# Antibody design against UPF0122 protein GX864_03605

Target, from the Terrabacteria group (residues unprefixed): MEEIILLNELYDYYGELLTEKQRFYFEKYYFENLTMQEIAEIESVSKNAVSKQLDTIVKKLKDYEDKLKLKNKKENIRKIINKLDQEVQEEIEKHL

Starting Fv (heavy chain H:, light chain L:, each numbered sequentially): VH: EVQLLESGGGLVQPGGSLRLSCAASGFIFDDYTMSWVRQAPGKGLEWVSTIYKKKKYTYDAESVKGRFTISRDNSKNTLYLQMNSLRAEDTAVYYCAKIDFTSTEDSYTTSLDPWGQGTLVTVSS VL: QSALTQPRSVSGSPGQSVTISCTGTRSDIGDHNSVSWYQQHPGKAPKVIIYDDSKRPSGVPDRFSGSKSGNTASLTISGLQAEDEADYYCSANLEREILFGGGTKVTVL

Structure prediction before any mutation:
């Protein structure tokens, strides 16, 4: 559960940086819950080719976060502003 | 204060349908992954279904897959469980729970915190 | 059915320590799946008392401790008190599901 929640969050930040084909593989496997074999059949490729493509995509998403840290920065900002007046907190949240 | 309040439970015949609701307050609802967990009378906890915060993606227990549908309306701060083709073994208290997820520098943790007080679903002839 | 094995019950006298085991397969618990523990008093909703194998949420007494070794997680309640009489559930966070243990009733003698 933890890994898939993380990957969903990273995809929200960085999914648009992936190619259309990479988004297709990620969404079929992680969002639509297709097996690697089912994806392989749709794409007319081997199961191993699907597995390698998914591994590459996950590494790309994690590398984007390692370099850009958009998720980490947003989470840290939210911790700091949690103690502010509700009106100020809501105004800042609009820009996150 | 974070609050989760389930409703919509009741008595239903086998093969029937029910829709559960969970009203959420005290947190930014659309930032959190949400789950349903059930407990049959006198029995243990069983995970039912989880929905990601953007309502794009759901994960269901094998025992309910194809019969139950988790959904959410982030504009109403409400989580739903549509239960179809109900069976006697679906009789349980159904809890709404928030996934508390923390991620820092390749470290991340989850727990179900908090839980609602539950709503009873009884499936009986 | 639960995929994680817990004893049905444990008991102790006030001030003693009790330990609850939670055993799964390597793929259920192992080094990669975090374990949480939930306390449930009769007629109440569960409450998290341990997460990430050994961490305590704010407000949980330090007499509750969690550990994990191999395929087994453990919850220890030291200095047992009457209010600790409850059911206790372990959970493992798998990739696409959450597994619960069958639950353990703690009785304070």
């Amino acid at each position: 559960m933890e890994e898939i929640i993380l990957l969903n969050e990273l995809y929200d930040y960085y999914g648009e940086l992936l190619t259309e084909k990479q988004r297709f593989y990620f969404e079929k496997y992680y969002f639509e819950n297709l097996t690697m074999q089912e994806i392989a059949e749709i794409e007319s490729v081997s199961k191993n080719a699907v597995s390698k493509q998914l591994d590459t995509i996950v590494k790309k998403l994690k590398d984007y976060e390692d370099k850009l840290k958009l998720k980490n920065k947003k989470e840290n900002i939210r911790k700091i502003i949690n103690k502010l007046d509700q009106e100020v907190q809501e105004e800042i949240e609009k820009h996150l | 204060e974070v609050q989760l309040l389930e409703s919509g439970g009741g008595l239903v015949q086998p093969g029937g349908s029910l829709r559960l609701s969970c009203a959420a307050s005290g947190f930014i609802f659309d930032d959190y992954t949400m789950s349903w967990v059930r407990q049959a009378p006198g029995k243990g906890l069983e995970w039912v279904s989880t929905i990601y915060k953007k309502k794009k993606y759901t994960y269901d227990a094998e025992s309910v897959k194809g019969r139950f549908t988790i959904s959410r309306d982030n504009s109403k701060n409400t989580l739903y469980l549509q239960m179809n083709s109900l069976r006697a073994e679906d009789t349980a208290v159904y809890y709404c729970a928030k996934i508390d997820f923390t991620s820092t520098e390749d470290s991340y943790t989850t727990s179900l915190d908090p839980w609602g007080q539950g709503t009873l679903v009884t499936v009986s002839s | 059915q639960s995929a994680l094995t817990q004893p049905r019950s444990v008991s102790g006298s006030p001030g003693q320590s009790v330990t609850i085991s939670c055993t799964g397969t390597r793929s259920d618990i192992g080094d990669h799946n975090s374990v949480s523990w939930y306390q449930q008093h009769p007629g109440k909703a569960p409450k998290v008392i341990i997460y990430d194998d050994s961490k305590r949420p704010s407000g949980v007494p330090d007499r509750f401790s969690g550990s994990k070794s191999g395929n087994t997680a453990s919850l220890t309640i030291s200095g047992l008190q009457a209010e600790d009489e409850a059911d206790y559930y372990c959970s493992a966070n798998l990739e696409r599901e959450i597994l619960f243990g069958g639950g353990t009733k703690v009785t304070v003698l």

All structures and binding outcomes here are model predictions, and experiments could disagree.

## Round 1

H:Tyr52 in CDR-H2 hydrogen-bonds to target Asn8, Glu9 and Asp12, and nearby H:Tyr57 touches Asn8 and Phe31. H:Phe101 in CDR-H3 covers Glu2, Ile5, Leu6 and Glu9, while L:Arg96 in CDR-L3 meets Ile4, Tyr29 and Asn33. Does H:Tyr52→Asn/H:Tyr57→Trp/H:Phe101→Arg/L:Arg96→Trp make a better binder?

Result: No, a worse one is predicted. The variant has no reliable pose, and no single swap can be blamed.

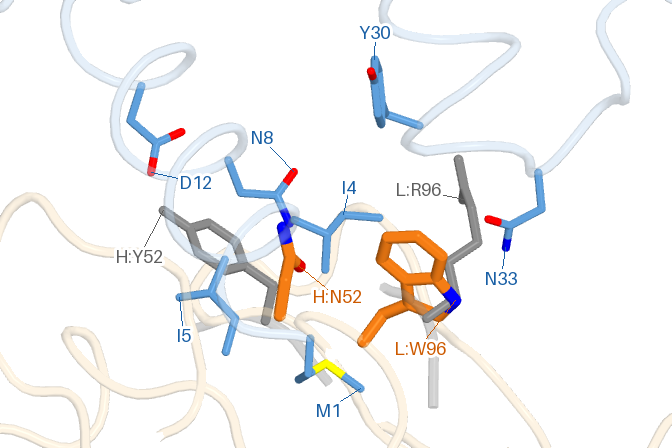
L:Arg96→Trp and H:Tyr52→Asn overlaid on the earlier pose near Ile4, Asn8 and Asn33, with old side chains gray, new ones orange and target residues blue. In every panel, a dashed line is a polar contact in that particular model; the text goes by what most predictions agree on, which may be fewer bonds.

## Round 2

L:Glu95 in CDR-L3 forms a backbone-to-backbone hydrogen bond with Met1. Should L:Glu95→Gln leave binding intact, or change it?

Result: Change it for the worse, the model predicts, with no trustworthy pose. A backbone bond cannot explain this, though the lost charge may matter.

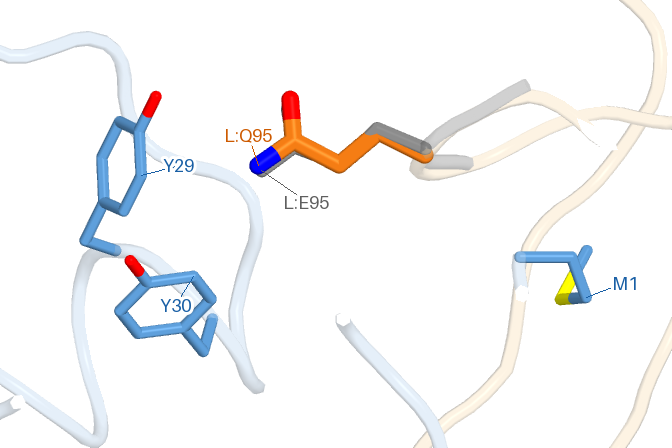
L:Glu95→Gln overlaid on the earlier pose near Met1, Tyr29 and Tyr30.

## Round 3

In CDR-H3, H:Ser103 hydrogen-bonds to Lys71 and H:Tyr108 touches Leu6. Their neighbor H:Thr110 and CDR-L1's L:Ser34 both hydrogen-bond to Glu2. Is H:Ser103→Tyr/H:Tyr108→Lys/H:Thr110→Arg/L:Ser34→His expected to keep, gain or lose binding?

Result: It is likely to lose binding, and its placement is uncertain. Larger side chains may crowd Glu2.

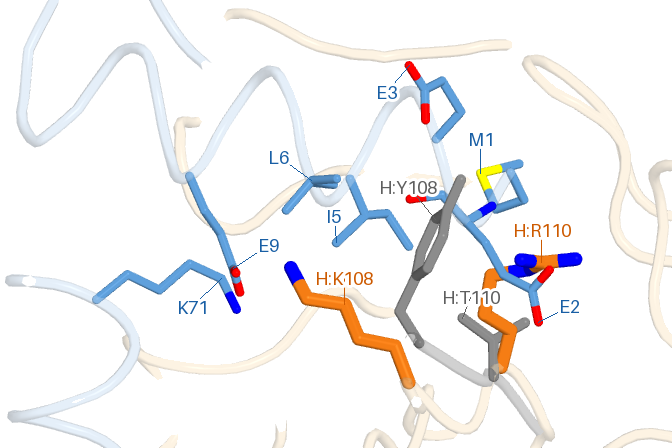
H:Tyr108→Lys and H:Thr110→Arg overlaid on the earlier pose near Glu2, Leu6 and Glu9.

## Round 4

H:Thr110 holds Glu2 through both side chain and backbone. Does H:Thr110→Tyr alone improve the binder?

Result: No, predicted binding worsens, with no dependable pose. The site probably lacks room for a ring.

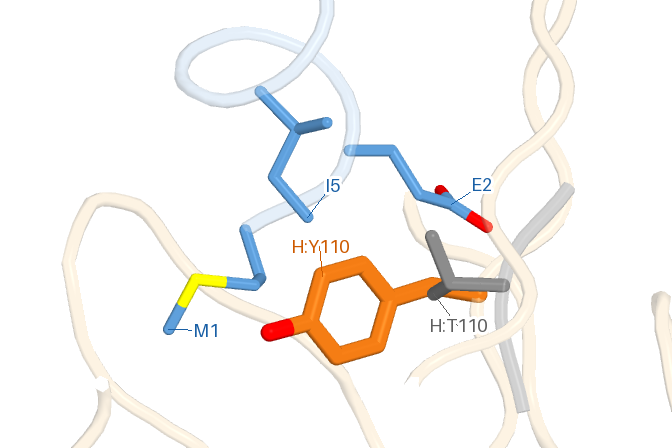
H:Thr110→Tyr overlaid on the earlier pose near Met1, Glu2 and Ile5.

## Round 5

H:Thr50 in CDR-H2 and L:Glu95 contact Met1, while H:Tyr52 and H:Phe101 lie against the helix bearing Glu9. Should H:Thr50→Lys/H:Tyr52→Leu/H:Phe101→Leu/L:Glu95→Asp preserve binding or alter it?

Result: Alter it, for the worse, in the prediction. With no convincing pose, the cause stays unclear.

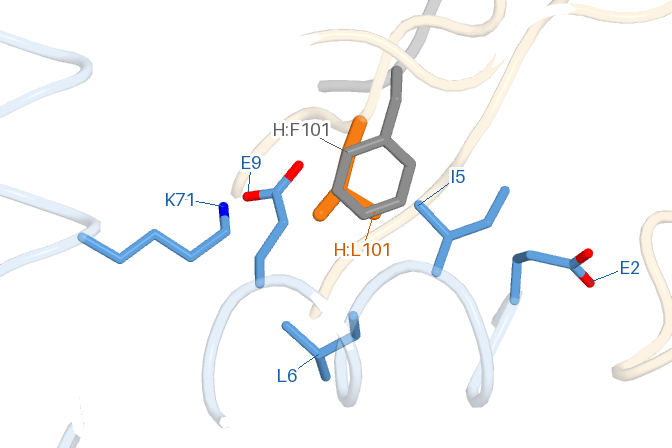
H:Phe101→Leu near Ile5, Leu6 and Glu9.

## Round 6

H:Tyr108 rests against Leu6. Is H:Tyr108→Leu expected to keep, gain or lose binding?

Result: It is likely to gain, and this becomes the working design. Leucine touches both Leu6 and Glu2, perhaps fitting more snugly here, although H:Thr110 loses its backbone bond to Glu2.

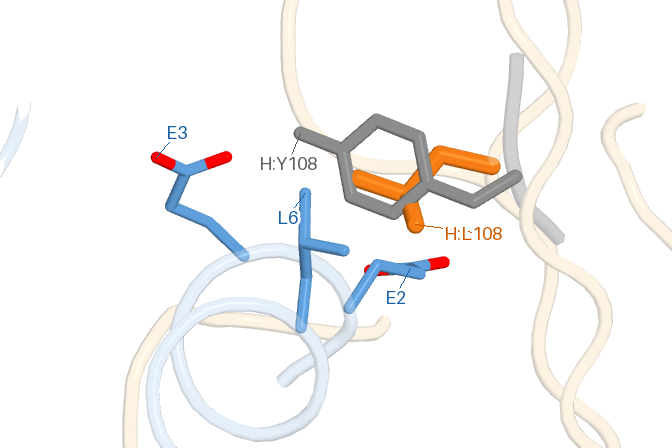
H:Tyr108→Leu near Glu2, Glu3 and Leu6.

## Round 7

H:Tyr52 contacts Asn8, Glu9 and Asp12, and adjacent H:Lys53 forms a salt bridge with Glu9. Does H:Tyr52→Leu/H:Lys53→Asn make a better binder?

Result: Yes, it is predicted to, and both swaps join the working design. Leucine meets Ile4, Asn8 and Phe31, while asparagine hydrogen-bonds to Asn8. The new hydrophobic packing may outweigh the lost salt bridge, but neither swap is isolated.

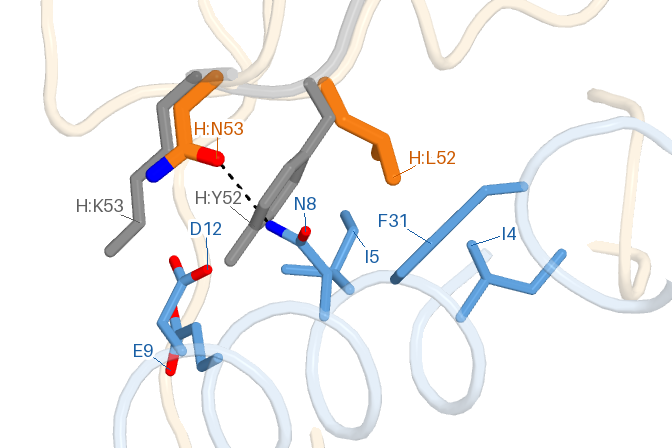
H:Tyr52→Leu and H:Lys53→Asn near Ile4, Asn8, Glu9 and Phe31.

## Round 8

In CDR-H2, the H:Thr58 backbone bonds to Asn33. H:Leu108 touches Glu2 and Leu6, L:Leu94 and L:Glu95 bond to the Met1 backbone, and L:Glu95 also touches Ile4. Should H:Thr58→Asp/H:Leu108→Tyr/L:Leu94→Lys/L:Glu95→Asp leave binding intact, or change it?

Result: Change it for the worse, as modelled. The Met1 bonds survive, but the Asn33 bond goes, position 95 leaves Ile4 and position 108 leaves Glu2. Any of these losses could contribute.

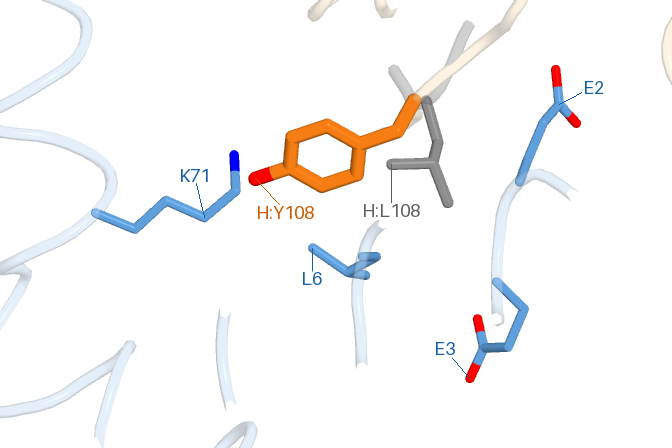
H:Leu108→Tyr near Glu2, Leu6 and Lys71.

## Round 9

H:Lys55 in CDR-H2 has no lasting target contact. Is H:Lys55→Arg expected to keep, gain or lose binding?

Result: It is likely to keep it, and the working design stands. Arginine finds no partner either, and the loss of H:Ser103's bond to Lys71 has little apparent cost.

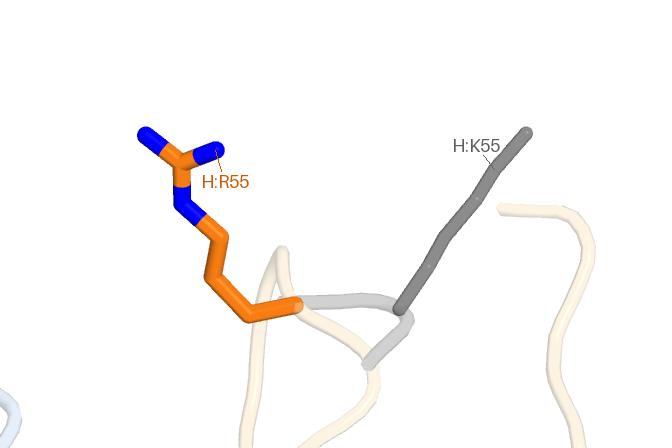
H:Lys55→Arg, with no target residue close enough to draw.

## Round 10

H:Ile28 in CDR-H1 touches Glu93, H:Lys54 in CDR-H2 pairs with Asp12, and H:Tyr57 touches Phe31. L:Arg96 lies against Ile4 and hydrogen-bonds to Asn33 and the Tyr29 backbone. Does H:Ile28→Met/H:Lys54→Arg/H:Tyr57→Phe/L:Arg96→Ser improve the binder?

Result: No, it is predicted to be worse. The swapped heavy-chain positions keep or add contacts, but serine only grazes Met1 and Ile4, and H:Thr58 and H:Tyr59 also let go of Asn33. Losing arginine's reach is a plausible cause.

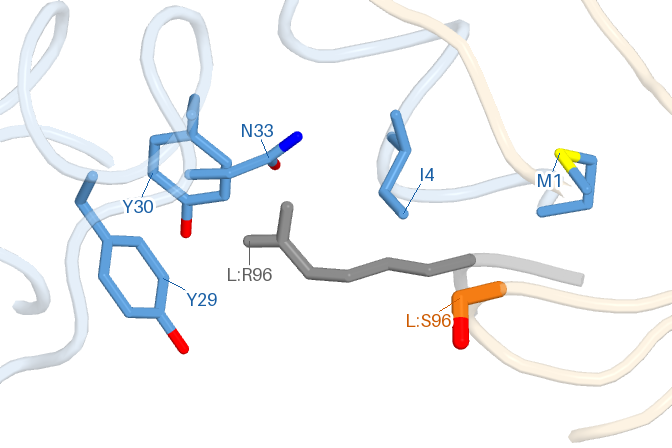
L:Arg96→Ser near Ile4, Tyr29 and Asn33.

## Round 11

H:Asp31 in CDR-H1 forms a salt bridge with Arg78 but sits near the like-charged Glu93. Should H:Asp31→Tyr leave binding intact, or change it?

Result: Leave it about intact, the model suggests, so the swap is not kept. Tyrosine lies against both residues, and this packing and the relieved repulsion may offset the lost bridge.

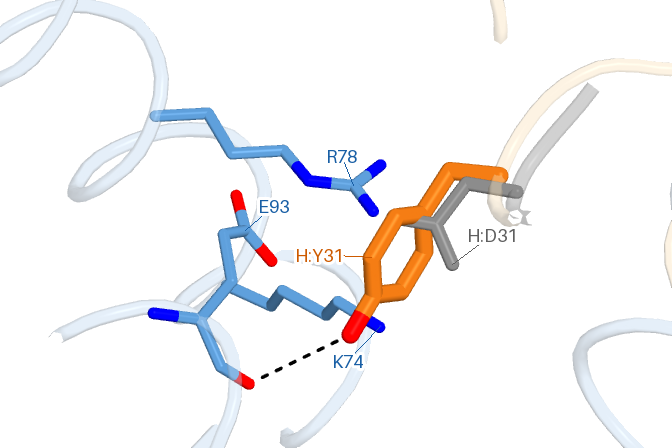
H:Asp31→Tyr near Lys74, Arg78 and Glu93.

## Round 12

H:Lys54 pairs with Asp12, and H:Phe101 spans Glu2, Ile5, Leu6 and Glu9. Is H:Lys54→Arg/H:Phe101→Leu expected to keep, gain or lose binding?

Result: It is likely to lose. Arginine preserves the salt bridge, but leucine reaches only Ile5, so reduced coverage of the helix is the likelier cause.

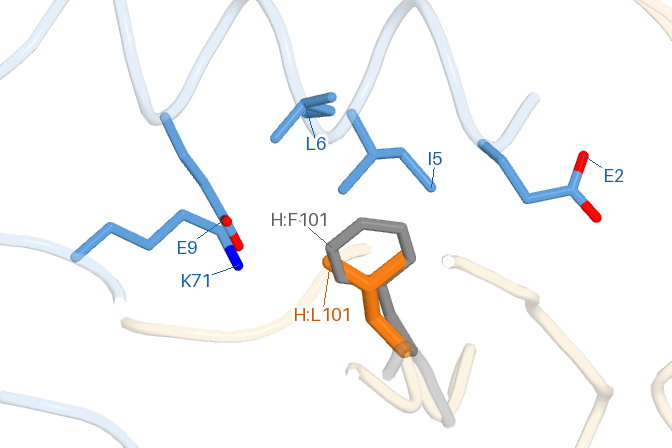
H:Phe101→Leu near Glu2, Ile5, Leu6 and Glu9.

## Round 13

H:Thr58 bonds to Asn33 through its backbone, and H:Phe101 covers the first target helix. Does H:Thr58→Gln/H:Phe101→Gly make a better binder?

Result: No, a worse one is predicted. Glutamine only brushes Asn33, and glycine makes no stable contact. H:Leu108 picks up Ile5, but apparently cannot make up for the missing side chain.

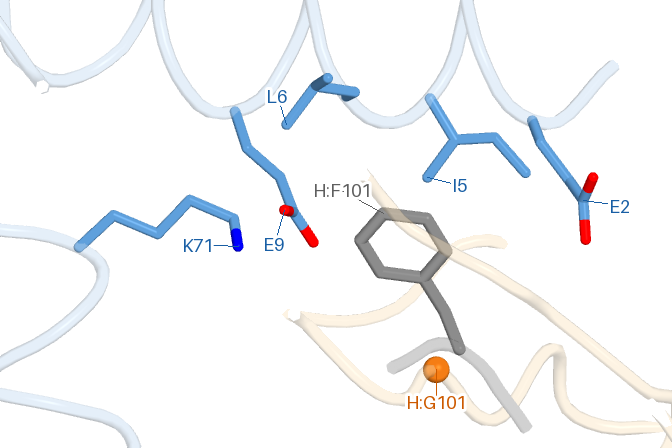
H:Phe101→Gly near Ile5, Leu6 and Glu9.

## Round 14

H:Tyr57 touches Phe31, and H:Tyr59 in CDR-H2 contacts Ile4 and Asn33 while hydrogen-bonding to the Tyr30 backbone. H:Thr109 in CDR-H3 skims Glu2, and L:Leu94 bonds to Met1. Should H:Tyr57→Ile/H:Tyr59→Thr/H:Thr109→Asp/L:Leu94→Ala preserve binding or alter it?

Result: Alter it, with a large predicted loss. Positions 57 and 94 keep their contacts, but H:Thr59 only grazes Met1 and Asn33. Losing that tyrosine is the leading suspect, though H:Asp109, which makes no steady contact, also adds charge near an acidic helix.

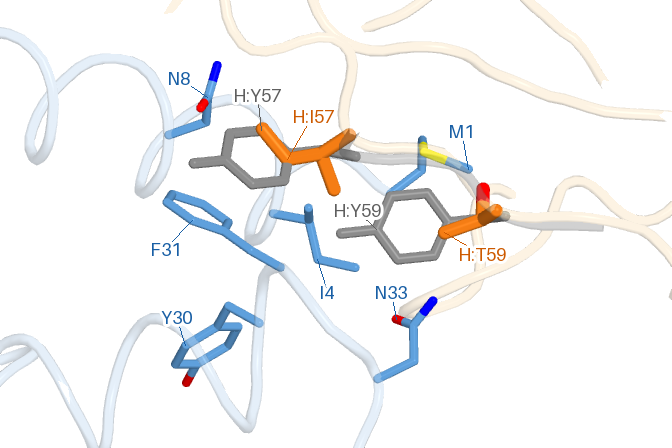
H:Tyr59→Thr and H:Tyr57→Ile near Ile4, Tyr30, Phe31 and Asn33.

## Round 15

H:Thr50 sits against Met1. Is H:Thr50→Ile expected to keep, gain or lose binding?

Result: It is likely to keep it, and the working design is unchanged. Isoleucine also touches Met1, suggesting room for a nonpolar side chain, while H:Thr58 loses its Asn33 bond.

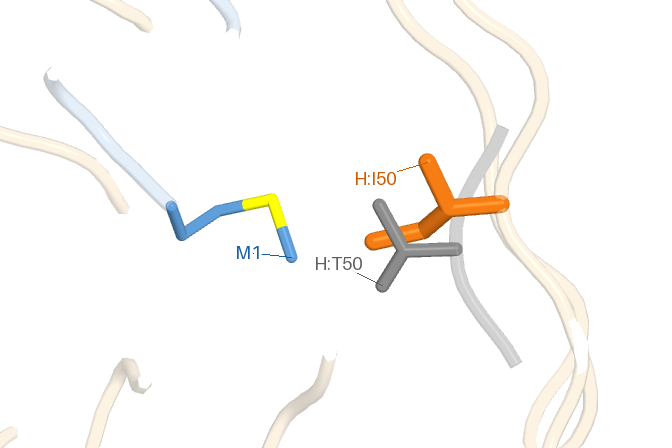
H:Thr50→Ile beside Met1.

## Round 16

H:Leu52 contacts Ile4, Asn8 and Phe31. Does H:Leu52→Met improve the binder?

Result: No, predicted binding is about the same, so leucine stays. Methionine exchanges Phe31 for Ile5, apparently an even trade of hydrophobic partners.

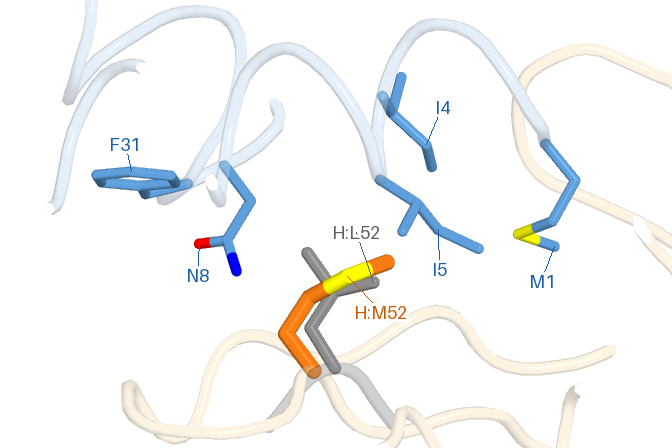
H:Leu52→Met near Ile4, Ile5, Asn8 and Phe31.

## Round 17

H:Asp31 pairs with Arg78, H:Thr50 touches Met1, H:Phe101 spans Glu2, Ile5, Leu6 and Glu9, and H:Leu108 meets Glu2 and Leu6. Should H:Asp31→Glu/H:Thr50→Leu/H:Phe101→Lys/H:Leu108→Tyr leave binding intact, or change it?

Result: Change it for the better, the model predicts, and all four enter the working design. Glutamate bridges to Lys74 and Arg78, leucine keeps Met1, and lysine forms a salt bridge with Glu9. The restored tyrosine touches Ile5, Leu6 and Lys71 and hydrogen-bonds to Glu9. It may take over the phenylalanine's packing while lysine supplies a complementary charge, though no swap can be credited alone.

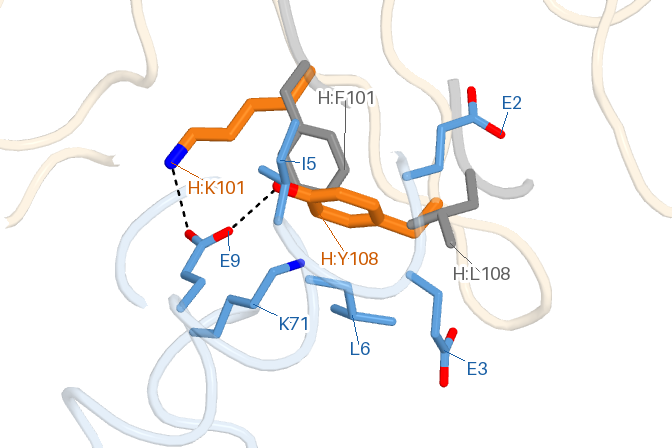
H:Leu108→Tyr and H:Phe101→Lys near Ile5, Leu6, Glu9 and Lys71.

## Round 18

H:Thr33 in CDR-H1 rests against Ile5. Is H:Thr33→Ser expected to keep, gain or lose binding?

Result: It is likely to gain, and the swap is kept. Serine makes only glancing contact with Ile5, and H:Asn53 loses a recently gained bond to Asp12, so the contacts do not explain the improvement.

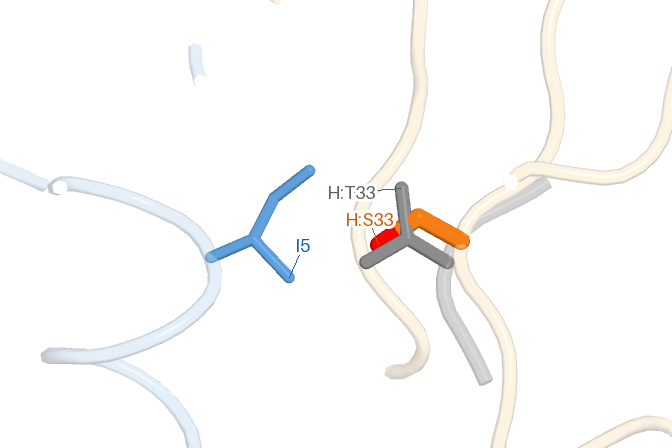
H:Thr33→Ser beside Ile5.

## What the target wants

The best design carries H:Asp31→Glu/H:Thr33→Ser/H:Thr50→Leu/H:Tyr52→Leu/H:Lys53→Asn/H:Phe101→Lys. It has a confidently modelled interface and is predicted to bind far better than the start.

Final sequence: VH: EVQLLESGGGLVQPGGSLRLSCAASGFIFDEYSMSWVRQAPGKGLEWVSLILNKKKYTYDAESVKGRFTISRDNSKNTLYLQMNSLRAEDTAVYYCAKIDKTSTEDSYTTSLDPWGQGTLVTVSS VL: QSALTQPRSVSGSPGQSVTISCTGTRSDIGDHNSVSWYQQHPGKAPKVIIYDDSKRPSGVPDRFSGSKSGNTASLTISGLQAEDEADYYCSANLEREILFGGGTKVTVL

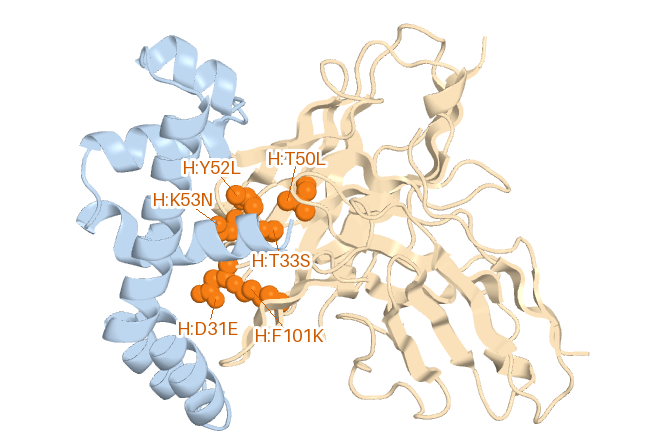
The final complex, with the target pale blue, the binder pale orange and side chains that differ from the start as orange spheres.

The predictions favor nonpolar side chains against Met1, Ile4 and Phe31, supplied by H:Leu50 and H:Leu52. They also favor complementary charges: H:Lys101 at Glu9, H:Lys54 at Asp12 and H:Glu31 at Arg78, although tyrosine can match aspartate at that last site. With lysine at H:101, H:Tyr108 covers Ile5 and Leu6.

Long, hydrogen-bonding H:Tyr59 and L:Arg96 appear to secure the stretch from Tyr29 to Asn33. Small H:Thr110 and L:Ser34 suit Glu2, and serine is preferred to threonine at H:33.

The predictions argue against bulk at H:110 and glutamine at L:95. Less firmly, since these swaps came in groups, they discourage shortening H:Tyr59 or L:Arg96, replacing H:Thr58, and putting leucine or glycine at H:101.